The starting design is a nanobody modelled against a cold-shock DNA-binding protein family member from Nostocales, where it sits on a mostly helical patch. The target sequence may be just one domain of that protein.

Target: MQTPLQVTFRNVQSSATVESKIREYVEKLNKLYNRITSCRVVVDLPHRNQNKGKLYHVQIDLTVPQGELVINRNPSQNQSHTNLYVALHDAFDIAKRQLISHLDMQRKV

Starting nanobody: EVQLVESGGGLVQTGDSLRLSCAASGSISSISVMAWFRQAPGKQRELVARVTSSGNTYYADFAKVRFTISRDTAKQTVYLQMSSLRPEDTAVYYCAVFSGPDDYWGQGTQVTVSS

Residues are numbered sequentially along each chain, not by an antibody scheme. Nothing here was measured: the structures are predictions, and each effect is judged from the computed interface.

In CDR1, the nanobody's I31 and V33 lean on the target's I100, with V33 also reaching L32. In CDR2, T52 and S54 hydrogen-bond to the target's D104, while R50 and N56 meet its L103. CDR3 gathers around the target's K96, offering backbone hydrogen bonds and a salt bridge from D103. The nanobody's F37, F98 and W105 rest against the target's K31, and F98 against its L32 too.

Each design makes one swap in the template, which is the best design so far, and is compared with it. Swaps always refer to the nanobody.

The first swap is N56S in CDR2, and predicted affinity stays about level. The asparagine hydrogen-bonds to the backbone of the target's L103 and lies against R107, whereas the shorter serine only grazes that stretch. A backbone bond from the nanobody's D102 to the target's K96 also goes. These contacts seem to count for little, and the template stays.

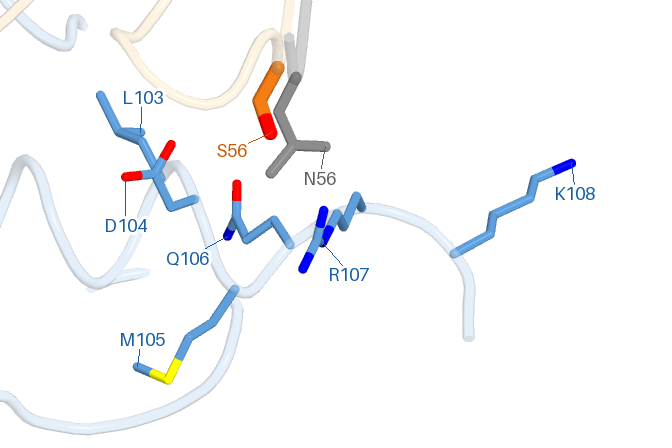
N56S near the target's L103, D104 and R107, with the old side chain in gray, the new one in orange and target residues in blue. In every panel, a dashed line is a polar contact in that particular model; the description keeps to bonds found in a majority of the models.

With D103E in CDR3, predicted binding is far weaker. The aspartate forms the salt bridge to the target's K96, and with glutamate there is no reliable pose to inspect. The charge is the same and the side chain just one carbon longer, which suggests that reach matters here.

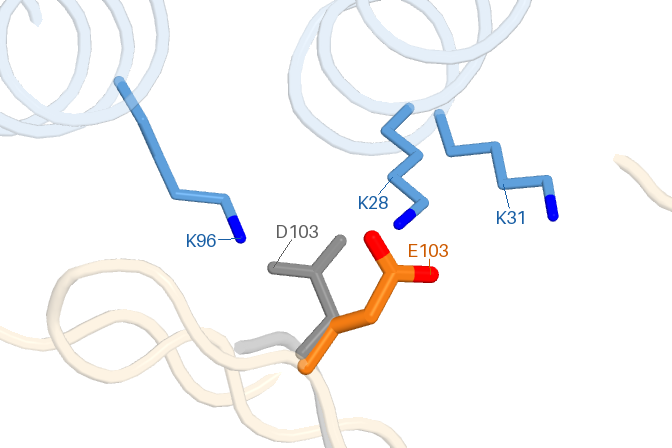
D103E with the target's K28, K31 and K96.

S54D, in CDR2, is also strongly disfavored by the calculation. The serine hydrogen-bonds to the target's D104 through both its hydroxyl and its backbone. The variant has no dependable pose, but a likely cause is that it trades a hydrogen-bond donor for a negative charge right beside another negative charge.

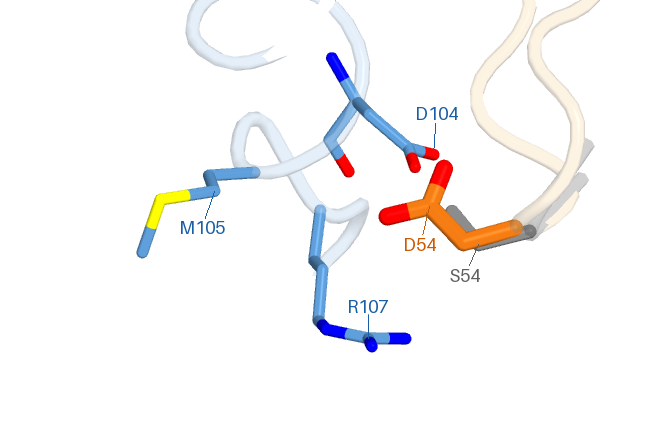
S54D laid onto the template's pose, beside the target's D104, M105 and R107.

Y58N, further along CDR2, leaves predicted affinity essentially unchanged. The tyrosine only brushes the target's N34, and the asparagine makes no lasting contact. In this pose there is little to lose, and the swap is not kept.

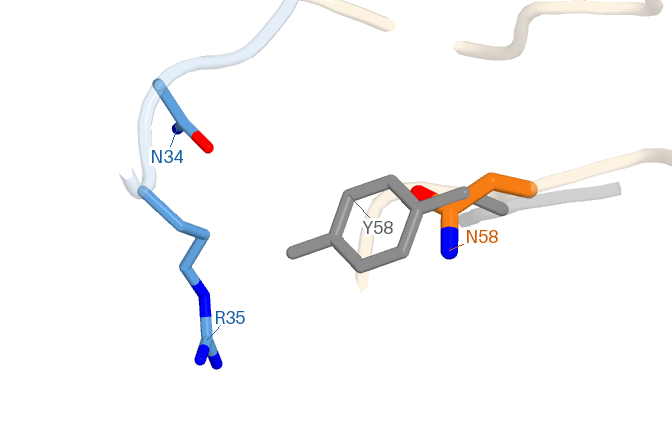
Y58N near the target's N34 and R35.

The next design carries R50G in CDR2 and is predicted to bind better. The arginine lies against the target's L103, while glycine makes no steady contact, and the nanobody shifts its pose. Its framework L47 now meets the target's N34, the backbone of its S53 bonds to the target's D104, and its Y58 bonds to the backbone of the target's L32.

In exchange, the nanobody's N56 leaves the target's R107 and its D102 lets go of the target's K96. Removing a long, charged side chain plausibly makes room for a better fit of the neighbors. This design becomes the template.

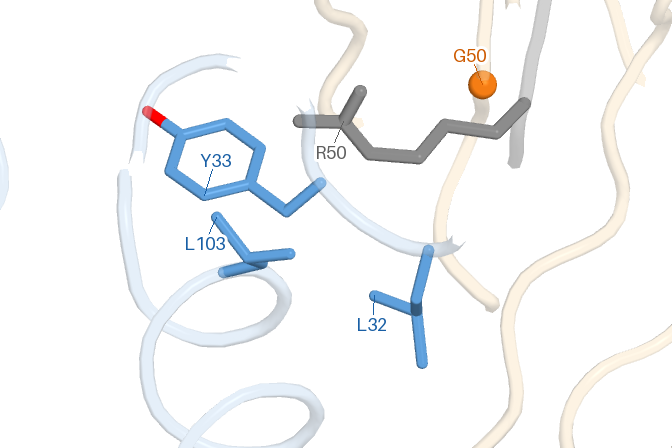
R50G facing the target's L32, Y33 and L103.

On that template, Y58I makes predicted affinity fall sharply. Besides its bond to the backbone of the target's L32, the tyrosine now rests on L32, Y33 and L103. Isoleucine has neither a flat ring nor a hydroxyl, and it yields no trustworthy pose. Since asparagine was tolerated before the shift, the new pose has probably made this position important.

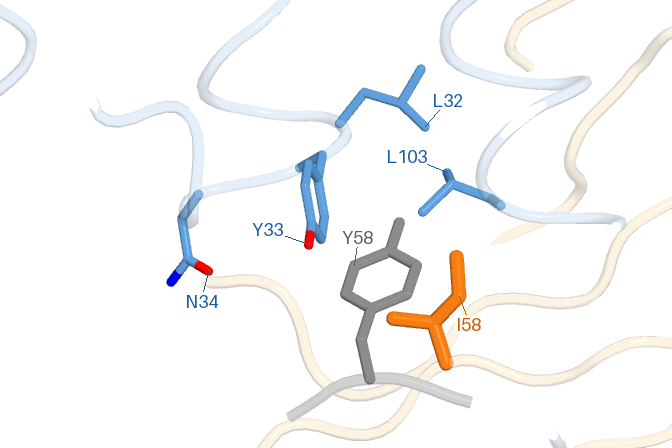
Y58I with the target's L32, Y33, N34 and L103.

I31M in CDR1 makes no real difference to predicted binding. Isoleucine contacts the target's I100 and S101, and the longer methionine keeps both and extends to D104. The nanobody's N56 also regains the target's R107. The extra contact brings no clear benefit, so isoleucine stays.

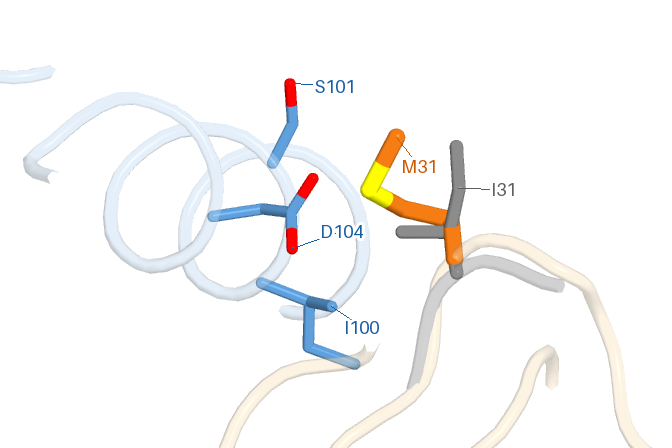
I31M against the target's I100, S101 and D104.

The calculation favors S53Y, in CDR2. The serine's backbone hydrogen-bonds to the target's D104, yet the tyrosine only skims that residue in this model, so the contacts do not explain the gain. The swap joins R50G in the template.

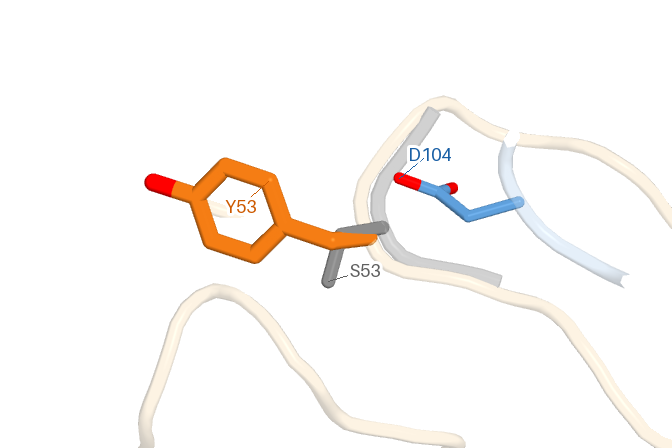
S53Y beside the target's D104.

Y58I is tried again on the updated template, and it is predicted to bind far worse. The tyrosine still bonds to the backbone of the target's L32 and lies against Y33 and L103, while the isoleucine variant again finds no convincing pose. Being hydrophobic is apparently not enough here.

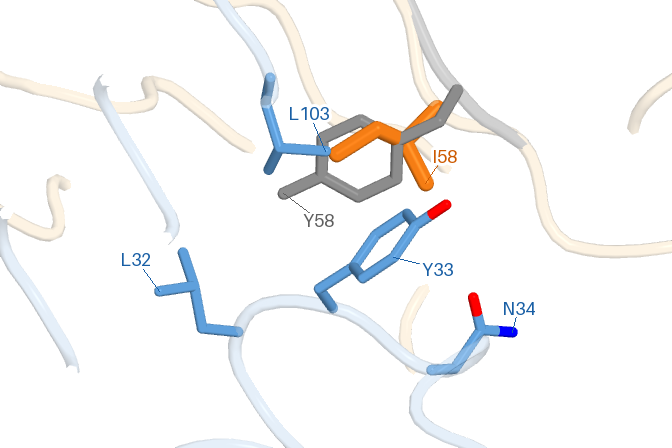
Y58I laid onto the template's pose, near the target's L32, Y33, N34 and L103.

Predicted binding is weaker with F98V in CDR3. Both side chains touch the target's L32, but the nanobody's L47 loses its contact with the target's N34. Valine is much smaller than phenylalanine, so it may fill the space poorly and let the interface loosen.

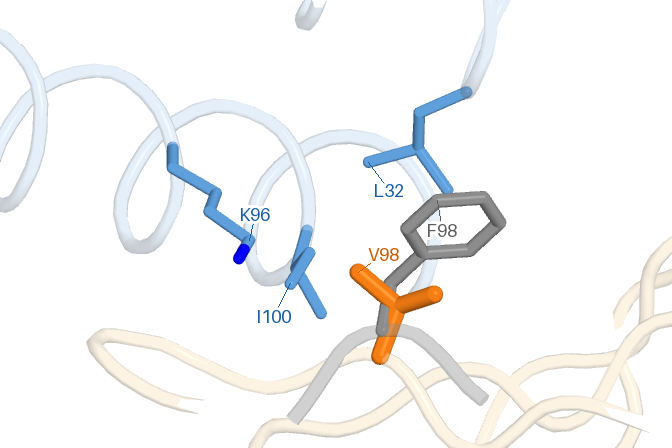
F98V with the target's L32, K96 and I100.

D103N brings a large fall in predicted affinity. Asparagine is about the size of aspartate but lacks the charge for a salt bridge with the target's K96, and no reliable pose emerges. Taken with the glutamate result, this suggests the position needs both the negative charge and the short side chain.

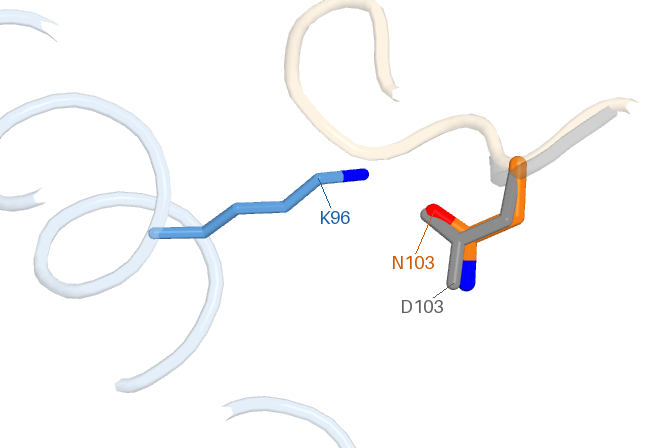
D103N laid onto the template's pose, next to the target's K96.

G100A, also in CDR3, is neither favored nor disfavored by the calculation. Glycine's backbone bonds to the target's K96, whereas alanine touches R97 instead. The nanobody's S99 picks up a backbone bond to that lysine, which may make up for the loss. The template keeps its glycine.

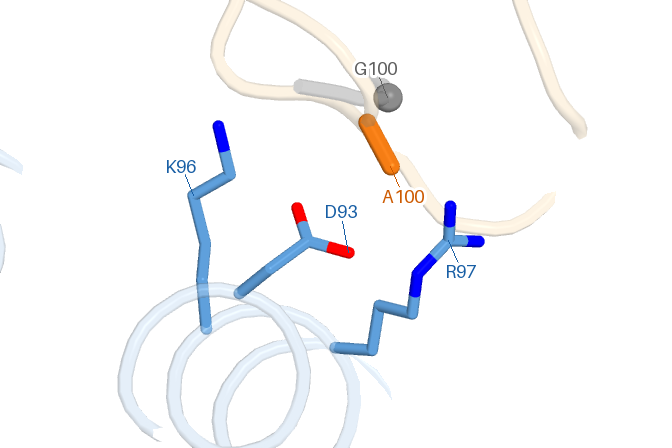
G100A near the target's D93, K96 and R97.

With V33I in CDR1, predicted affinity holds steady. Valine rests on the target's I100, and isoleucine's extra carbon reaches L32 as well. This hydrophobic spot seems to accept either size, and the swap is not carried forward.

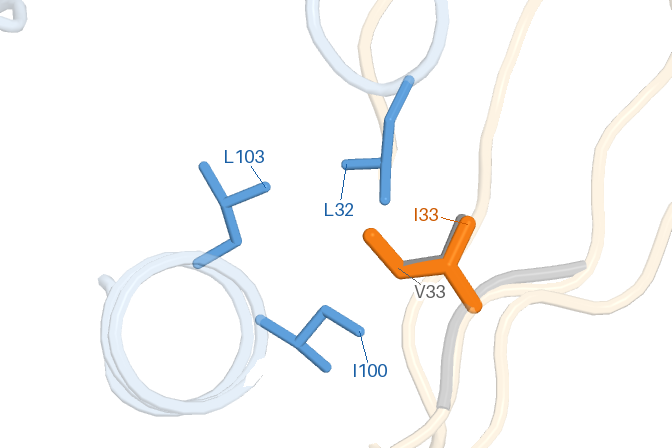
V33I among the target's L32, I100 and L103.

The S30A design, changed at the edge of the interface in CDR1, is predicted to bind about as well as the template. Serine just grazes the target's D104, and alanine has no regular partner. Elsewhere, the nanobody's Y53 settles against the target's I100 and D104, and its N56 against D104. Its S54 and N56 lose bonds to the backbone of that aspartate, and its L47 leaves the target's N34. The changes appear to cancel, so serine stays.

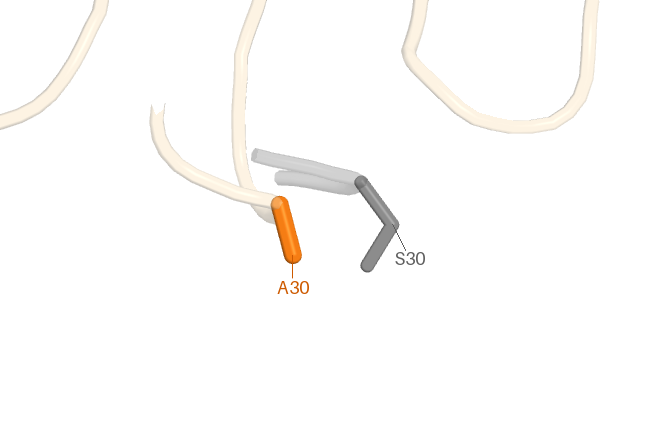
S30A, with no target residue close enough to be drawn.

Predicted affinity rises with N56Y. In this template the asparagine hydrogen-bonds to the backbone of the target's L103, D104 and Q106. Tyrosine gives up those bonds, lays its ring against L103, Q106 and R107, and hydrogen-bonds to Q66. The nanobody's S54 gains contact with the target's R107, its Y58 loses the target's L103, and its K64 is no longer close to the target's like-charged R35.

A broad ring with a polar tip plausibly suits this mix of leucine and long polar side chains, and easing the repulsion may help too. N56Y enters the template alongside R50G and S53Y.

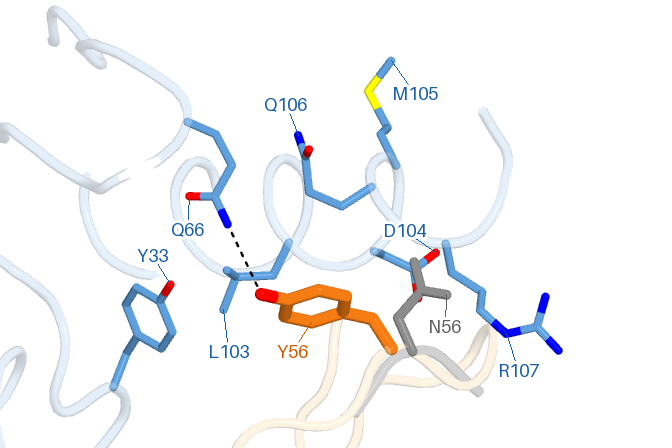
N56Y with the target's Q66, L103, Q106 and R107.

I31V has no clear effect on predicted binding. Valine keeps the contacts that isoleucine now makes with the target's R97 and I100. Methionine was tolerated earlier too, so the exact size of this hydrophobic side chain seems unimportant. The template is unchanged.

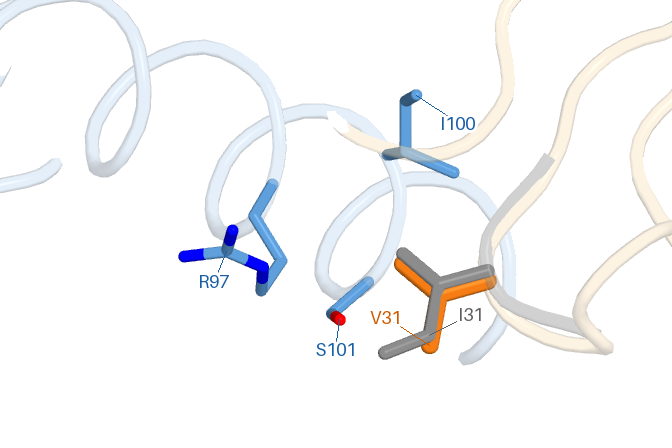
I31V against the target's R97, I100 and S101.

G100A returns on this template, and predicted affinity hardly moves. Alanine again touches the target's R97, while the backbone bond to the target's K96 passes from the nanobody's position 100 to its S99. The nanobody's I31 loses the target's R97, and its S54 and Y56 lose the target's R107. With no net gain, glycine remains.

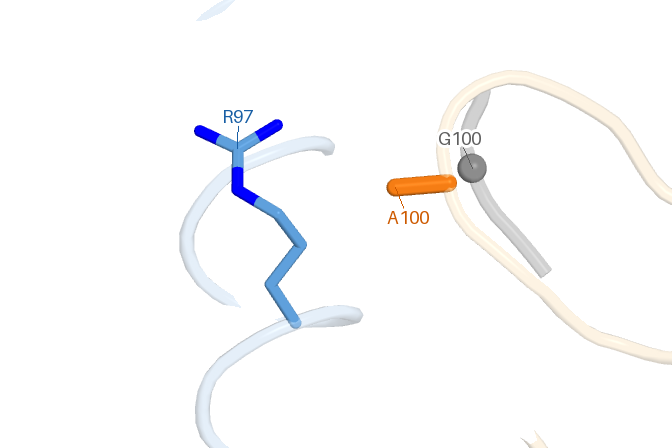
G100A beside the target's R97.

V33I is also retested, with predicted binding much the same as the template's. Isoleucine once more adds the target's L32 to valine's contact with I100. The same contacts with the target's R97 and R107 drop away as in the previous design, hinting that they are not critical. Valine stays.

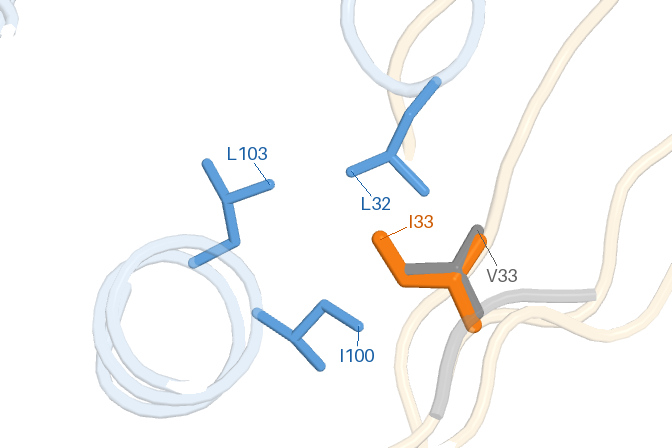
V33I with the target's L32, I100 and L103.

The Y56Q design is predicted to bind worse. Glutamine lies against the target's D104, Q106 and R107, but lacks tyrosine's bond to Q66 and its contact with L103. The nanobody's Y58 regains that leucine, but its Y53 loses a backbone bond to the target's D104, its S54 leaves the target's R107, and its K64 is back near the target's R35. This supports the idea that the ring and its reach matter, and tyrosine is kept.

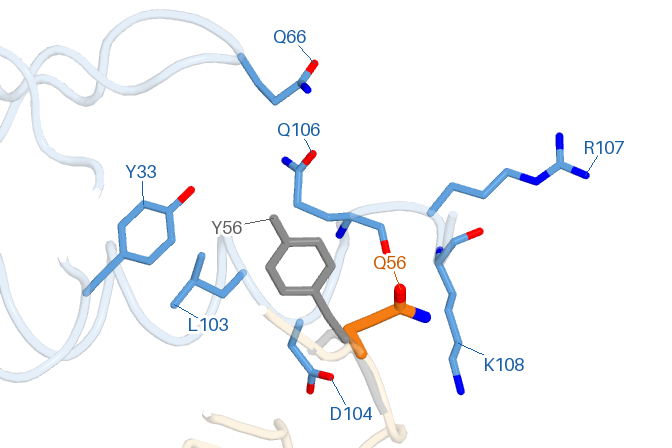
Y56Q near the target's Q66, L103, D104, Q106 and R107.

The best design overall carries R50G, S53Y and N56Y, all in CDR2. It is predicted to bind far better than the starting nanobody, although its modelled interface is only moderately confident.

Final nanobody: EVQLVESGGGLVQTGDSLRLSCAASGSISSISVMAWFRQAPGKQRELVAGVTYSGYTYYADFAKVRFTISRDTAKQTVYLQMSSLRPEDTAVYYCAVFSGPDDYWGQGTQVTVSS

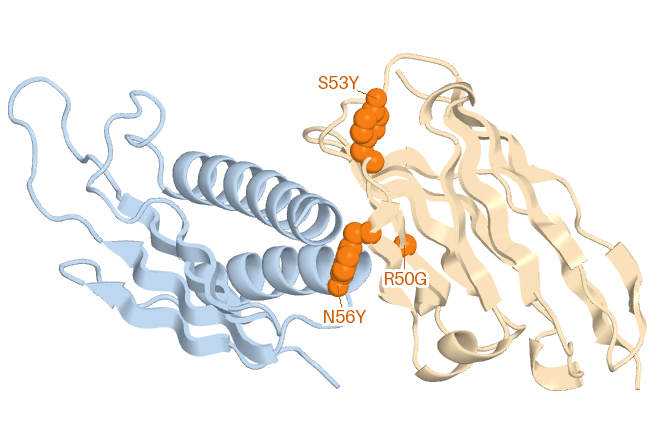
The final complex, with the target in pale blue, the nanobody in pale orange and the side chains that differ from the start as orange spheres.

Against this target, the predictions favor a binder that holds on to both K96 and D104. For the target's K96, that means a short, negatively charged aspartate at nanobody position 103. For the target's D104, it means small hydroxyl side chains, as in the nanobody's S54 and its untested neighbor T52.

Aromatic rings are favored around those anchors. The nanobody's F98 covers the target's L32, its Y58 rests on the target's L32 and Y33, and its Y56 spans the target's L103, Q106 and R107 while bonding to Q66. Glycine is preferred to arginine at nanobody position 50, apparently for the room it leaves, and tyrosine to serine at 53, for reasons that remain unclear. Nanobody positions 31 and 33, over the target's I100, accept each aliphatic side chain tried, and positions 30 and 100 tolerate alanine.

The predictions argue against lengthening or neutralizing the nanobody's D103, and against placing an acid at position 54 beside the target's D104. They also disfavor trading the rings at 56, 58 and 98 for smaller side chains once those rings are seated on the target.